The target is a DUF2255 family protein from a Chloroflexota bacterium.

Target sequence: MTERFPADIQALLAQAEEIEIVTSEHDQGPRHVTIIWPVVDDQGHVLVRSVRGTRGRWFREAVANPSVAILVDGREIPATALVATDEERVAAASRGYRSKYPPGPSVDAMLRDRVLGTTLELVPR

Starting binder sequence: GIDALLAFLEMDDRRERRAAYDRLVESYRNDPIPPSGAAFGVEAVRVMQLIVMVANEDPDADDPEVQAELRELYRQLKRIEKELEAEAAQ

Nothing here has been tested experimentally: the structures and all changes in binding are model predictions.

The first candidate carries M53I/R71L, and the modelled interaction gets weaker. The edits put a branched side chain in the binder's third helix and remove a positive charge from its fourth. Neither the starting design nor this candidate settles reliably on the target, so contacts cannot explain the loss. The starting design remains the running best.

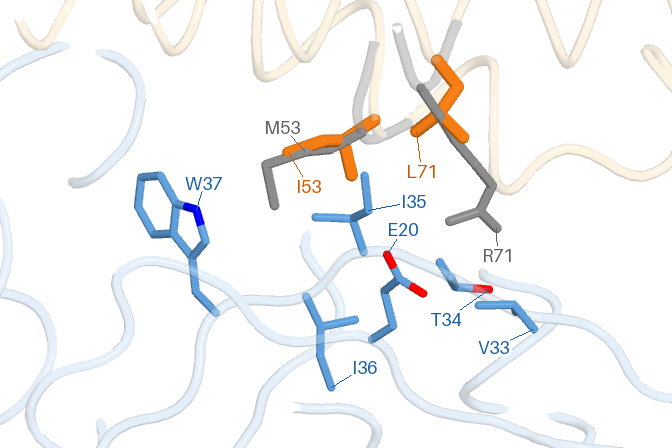
M53I/R71L near target Glu20 and Val33 to Trp37, with old side chains in gray, new ones in orange and target residues in blue. In every panel, a dashed line is a polar contact in that particular model; the description keeps to bonds found in a majority of the models.

L50F has a negative predicted effect. An aromatic ring replaces the binder's Leu50 in the third helix, but the binder's placement is uncertain with either residue. Whether the extra bulk is the problem cannot be read from these structures, and leucine stays.

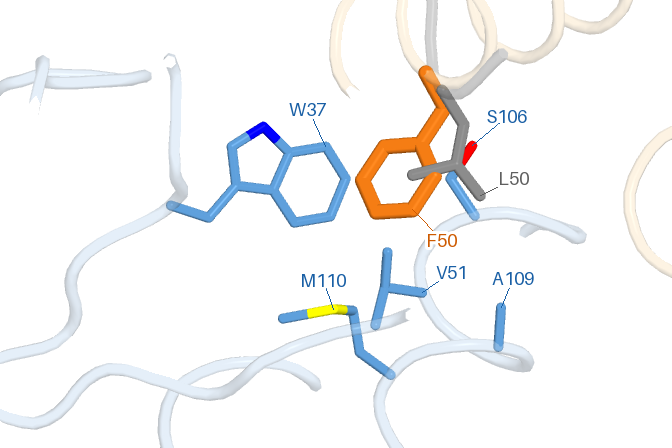
L50F with target Trp37, Val51, Ser106, Ala109 and Met110.

With A7P/R75Y, the modelled interaction gets stronger. Where there was no dependable placement before, the binder's new Tyr75, in the fourth helix, lies against target Glu18 and Ile35 and hydrogen-bonds to target Glu20. Tyrosine plausibly suits this mixed patch because it offers both a broad nonpolar face and a hydroxyl. Pro7, in the first helix, makes no lasting contact, though an indirect contribution is possible. Both edits enter the running best.

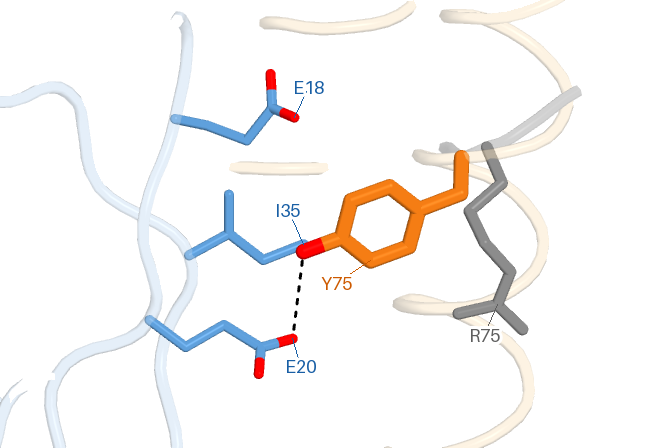
R75Y with target Glu18, Glu20 and Ile35.

The predicted effect of S27D/E57Q is positive, and both edits are kept. Binder position 27, in the second helix, stays clear of the target. In the third helix, Gln57 retains the glutamate's contacts with target Thr34, Arg52 and Trp58 and its hydrogen bonds to Ser50 and Trp58. It gives up target Gly56 and adds a backbone-to-backbone hydrogen bond with target Arg57. A neutral amide may be easier to bury here than a carboxylate, although the edits are not tested separately. Binder Leu50 also shifts from target Val51 to Pro105 and Ala109.

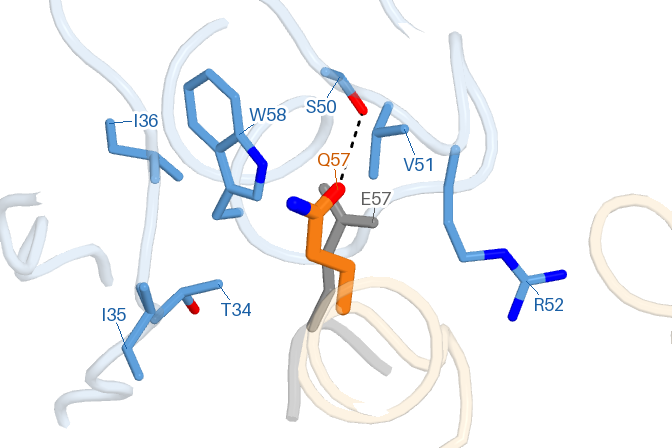
E57Q with target Thr34, Ser50, Arg52 and Trp58.

L9D/E10Y leaves the modelled interaction about the same. Both positions lie in the loop after the binder's first helix. Leu9 only grazes target Arg52 and Arg112, and Asp9 similarly grazes Arg52 and Arg55. Tyr10 loses the salt bridge from binder Glu10 to target Arg114 and finds no replacement. The acidic charge moves by one position, which might explain the tie. Neither edit is kept.

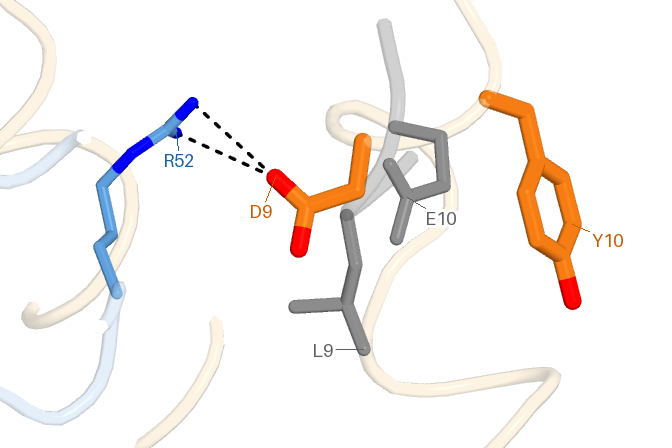
L9D/E10Y near target Arg52, with the old binder superimposed on the new pose.

N56Q alone strengthens the modelled interaction and joins the running best. The binder's Asn56, in the third helix, touches target Thr34 and hydrogen-bonds to the backbone of Ile35. Glutamine keeps that bond, rests against Ile35 itself and adds a hydrogen bond involving the backbone at target Arg57. The extra methylene probably lets the amide reach the strand while making better nonpolar contact. Binder Met53 also meets target Ile36, while binder Arg71 lets go of target Val33.

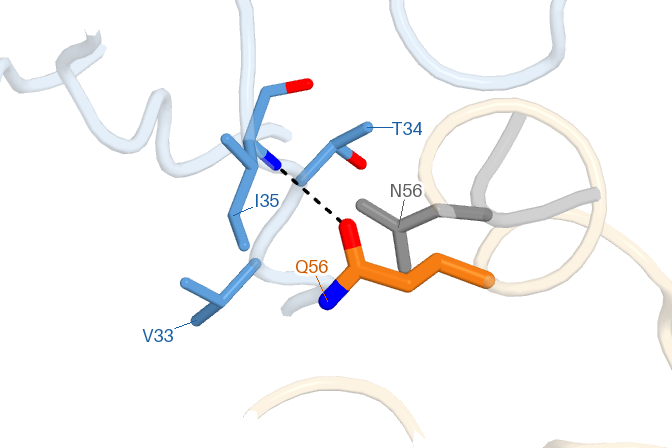
N56Q with target Val33, Thr34 and Ile35.

Next comes M11E/R17Y, in the binder's second helix, with a positive predicted effect. Binder Arg17 sits close to the like charge of target Arg52, whereas Tyr17 hydrogen-bonds to target Arg112. Glu11 makes no stable contact, giving up the methionine's light touch on Arg52. Binder Asp13 and Glu16 gain salt bridges to target Arg114 and Arg112, while others, including binder Asp12 to target Arg55, disappear. Making this helix more negative likely suits the arginine-rich surface opposite. Both edits carry forward.

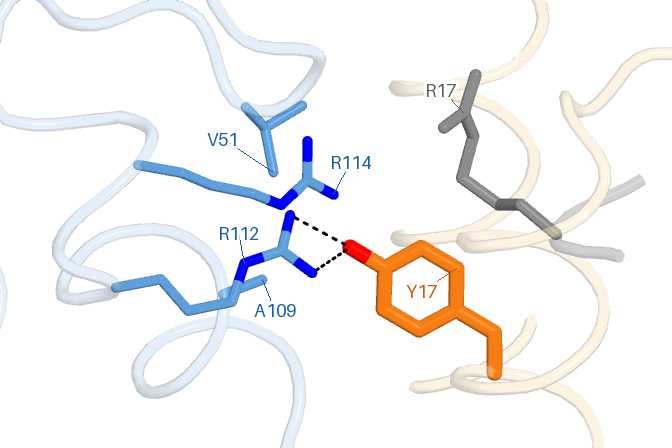
R17Y with target Val51, Ala109, Arg112 and Arg114, the old binder overlaid on the new pose.

R46W/Y75H makes the modelled interaction much weaker. In the binder's third helix, Trp46 still meets target Pro102 but lacks the backbone hydrogen bond between Arg46 and target Ser106. The smaller His75 only brushes target Glu20 and Ile35, losing the tyrosine's hydrogen bond and snug fit. Binder Arg71 and Lys78 gain salt bridges to target Glu20 and Glu18, apparently without making up the difference. Either edit could account for the drop, and both are discarded.

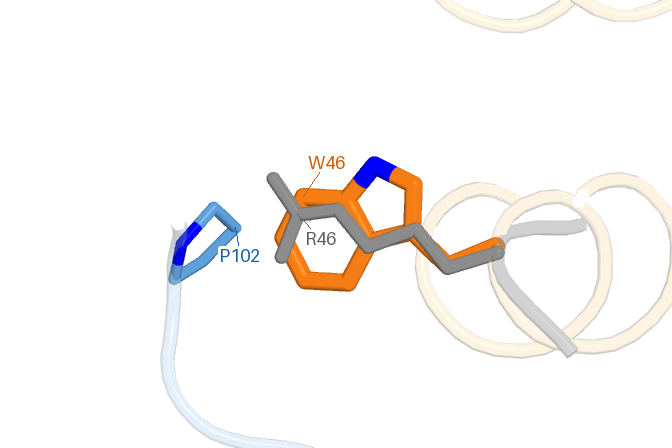
R46W with target Pro102.

For E10Q/Y75R, the predicted effect is negative. In the running best, binder Glu10 now forms salt bridges with target Arg52 and Arg55, and neutral Gln10 holds neither. Binder Arg75 pairs with target Glu20 but does not cover Glu18 and Ile35 as tyrosine does. A salt bridge may be a poor trade for that ring, though the lost charge at position 10 could matter as much. The running best is unchanged.

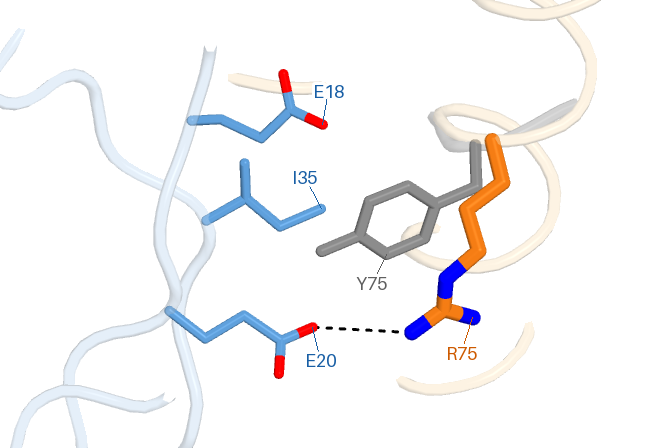
Y75R with target Glu18, Glu20 and Ile35.

The modelled interaction gets stronger with I33D/M53V/D62N, and all three edits are retained. In the binder's loops, position 33 stays away from the target and position 62 remains at the fringe of target Arg57. Val53 keeps the methionine's contact with target Trp37 but no longer reaches Ile36. Binder Leu50 now also meets Trp37, perhaps because the shorter neighbor leaves room. Binder Arg71 and Lys78 gain salt bridges to target Glu20 and Glu18. No single edit can be credited.

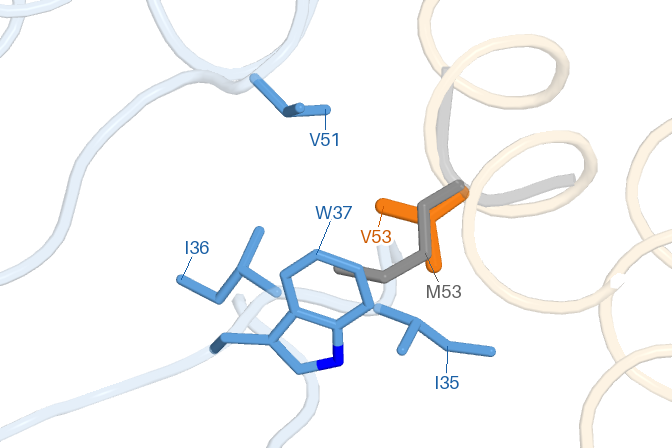
M53V with target Ile35, Ile36, Trp37 and Val51.

E11P/Y17L produces no clear change in the modelled interaction and is set aside. Binder position 11 stays off the target with either residue. Leu17 cannot make the tyrosine's hydrogen bond to target Arg112, while binder Asp13 gains a salt bridge to target Arg52. The tyrosine's bond may therefore be dispensable, or offset by the new pairing.

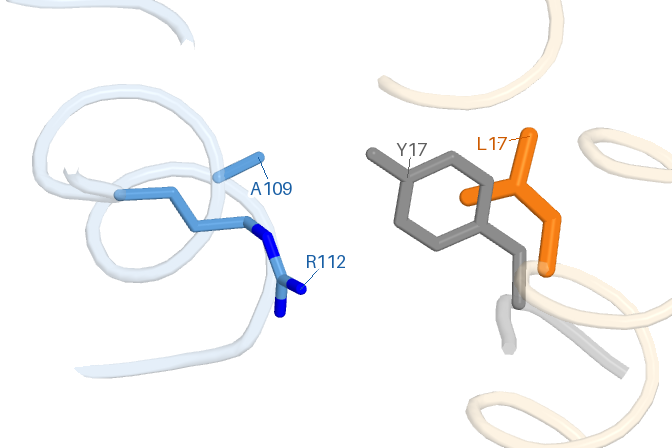
Y17L with target Ala109 and Arg112.

L50V/Q67H weakens the modelled interaction, so the running best stands. Binder Leu50 spans target Trp37, Pro105, Ser106 and Ala109, but the shorter valine reaches only Pro105 and Ser106. In the fourth helix, His67 turns a glancing contact with target Val33 into a hydrogen bond to its backbone. An underfilled hydrophobic patch is a plausible cause, although binder Lys78 also loses its salt bridge to target Glu18.

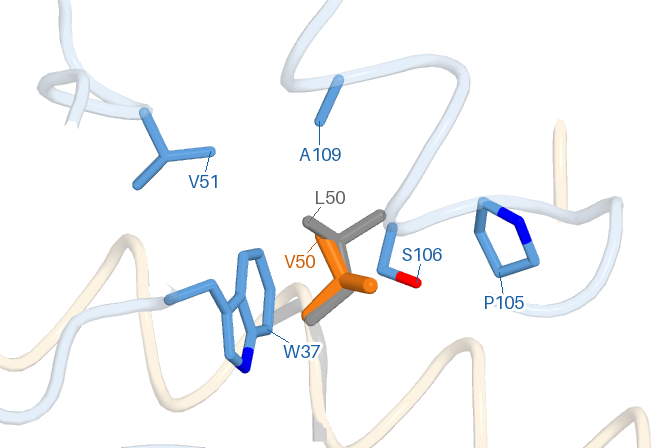
L50V with target Trp37, Val51, Pro105, Ser106 and Ala109.

The predicted effect of Y17L/R79K is roughly neutral, and neither edit is adopted. Binder position 79, in the fourth helix, makes no sustained contact as arginine or lysine. Leu17 again loses the bond to target Arg112, and binder Asp13 again picks up target Arg52. This suggests that the earlier gain from M11E/R17Y owed more to the change in charge than to tyrosine itself.

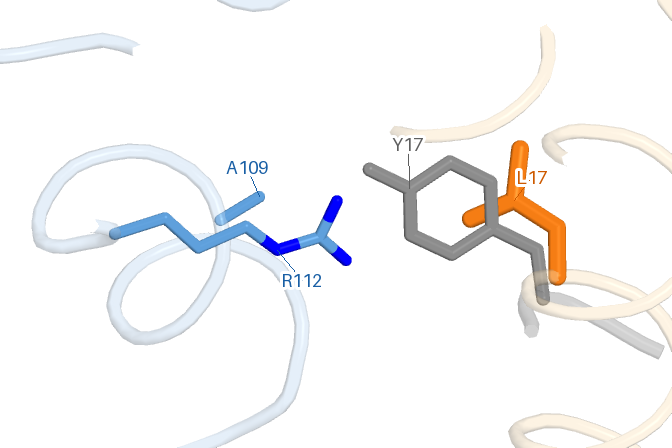
Y17L beside target Ala109 and Arg112.

R46Q/Q67N/K78T has a strongly negative predicted effect and is dropped. Binder Gln46 leaves target Pro102 and makes a backbone hydrogen bond with Ser106, while binder Asn67 bonds to the backbone of target Val33. In the fourth helix, Lys78 forms salt bridges with target Glu17 and Glu18, but short, neutral Thr78 scarcely reaches Glu18. Binder Tyr74 also loses its hydrogen bond to that glutamate. A loosened hold on this acidic loop is a likely contributor, though Arg46 is replaced in this large loss too, as it is in R46W/Y75H.

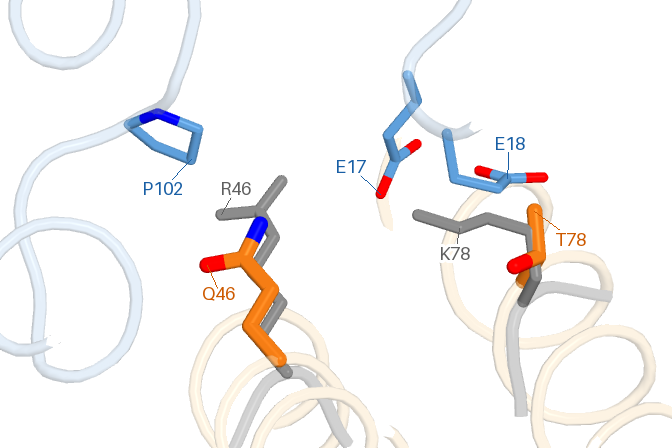
R46Q/K78T with target Glu17, Glu18 and Pro102.

With G37A/V66A, the modelled interaction is essentially unchanged. These binder positions, in the third and fourth helices, do not engage the target before or after, which fits the outcome. The edits are not carried forward.

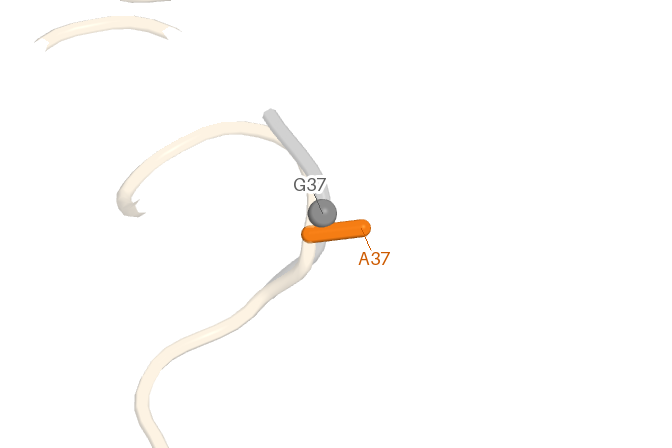
G37A, with no target residue near enough to be drawn.

E16Y/Q56E comes out about level in predicted effect. Binder Tyr16 trades the glutamate's salt bridge with target Arg112 for close contact with Ala109 and Arg112. Binder Glu56 only skims target Thr34 and Ile35 and loses the hydrogen bond to the Ile35 backbone, perhaps because a carboxylate cannot donate one as an amide can. A gain at one position may mask a loss at the other. The running best keeps Glu16 and Gln56.

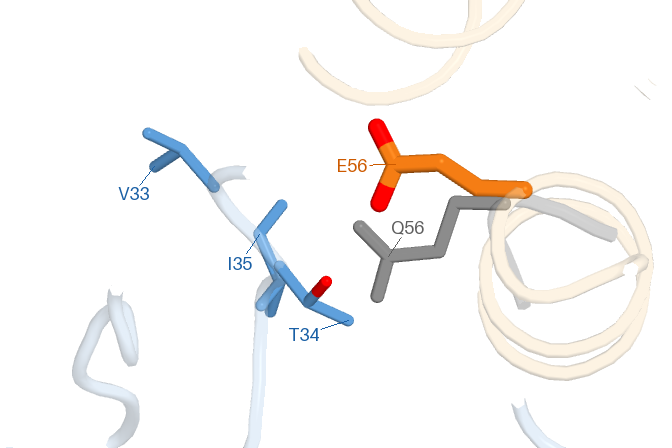
Q56E with target Val33, Thr34 and Ile35.

The modelled interaction gets weaker with E10W/V47T, which is not kept. Binder Trp10 lies against target Arg52 and Arg55 but cannot form the glutamate's salt bridges. In the third helix, Thr47 puts a hydroxyl in place of a valine methyl group and largely loses contact with target Pro105. Either the missing charge or the more polar side chain facing proline could be responsible.

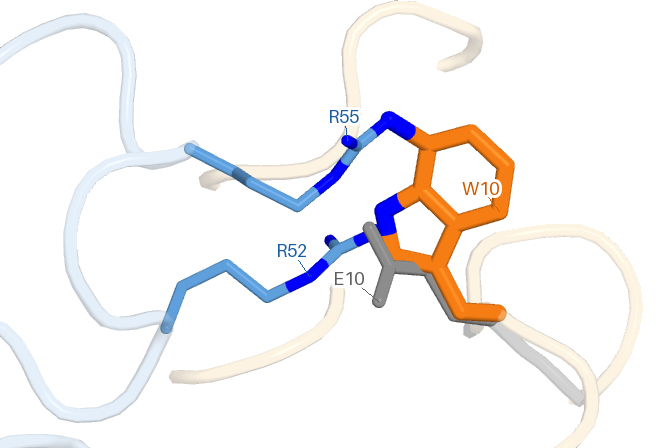
E10W with target Arg52 and Arg55.

The overall best is the candidate that introduces I33D/M53V/D62N, which also carries A7P/R75Y, S27D/E57Q, N56Q and M11E/R17Y. Its modelled interaction is far stronger than that of the starting design, and its interface is predicted with confidence.

Final binder sequence: GIDALLPFLEEDDRREYRAAYDRLVEDYRNDPDPPSGAAFGVEAVRVMQLIVVVAQQDPDANDPEVQAELRELYYQLKRIEKELEAEAAQ

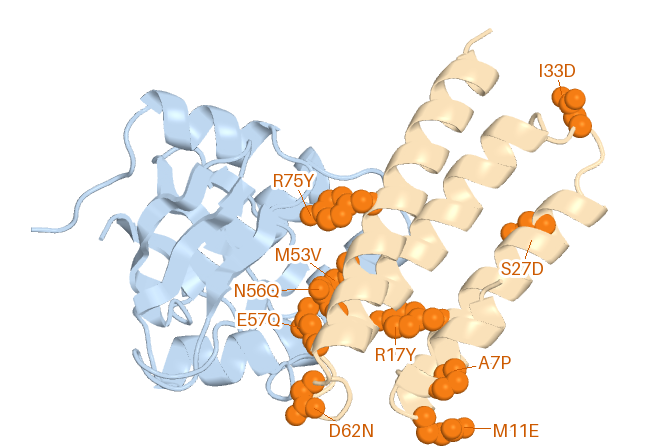
The whole final complex, with the target in pale blue, the binder in pale orange and side chains that differ from the start as orange spheres.

The predictions favor a binder whose third helix combines a nonpolar face with neutral amides. Binder Val47, Leu50, Val53 and Val54 together cover target Trp37, Val51, Pro105 and Ala109. Leucine is the preferred size at position 50, since candidates with phenylalanine or valine both fare worse. Binder Gln56 hydrogen-bonds to the target's Ile35 backbone, and Gln57 to target Ser50, Arg57 and Trp58. Only the preference for glutamine over asparagine at position 56 rests on a single-edit gain.

On one flank, the predictions favor aromatic and basic side chains: binder Tyr74 and Tyr75 over target Glu18 and Ile35, Arg71 at target Glu20, and Lys78 and Lys82 at the acidic loop holding Glu17 and Glu18. On the other, they favor acids, with binder Glu10, Asp13, Glu16 and Asp58 facing the cluster of target Arg52, Arg55, Arg112 and Arg114. Positions 16 and 17 appear to tolerate uncharged side chains.

The changes to avoid are a positive charge facing those arginines, smaller or more polar residues on the nonpolar face, loss of the acid at position 10 once it pairs with Arg52 and Arg55, and replacement of binder Arg46, Tyr75 or Lys78. These warnings come mostly from combined edits, so each position's share of the predicted effect remains uncertain.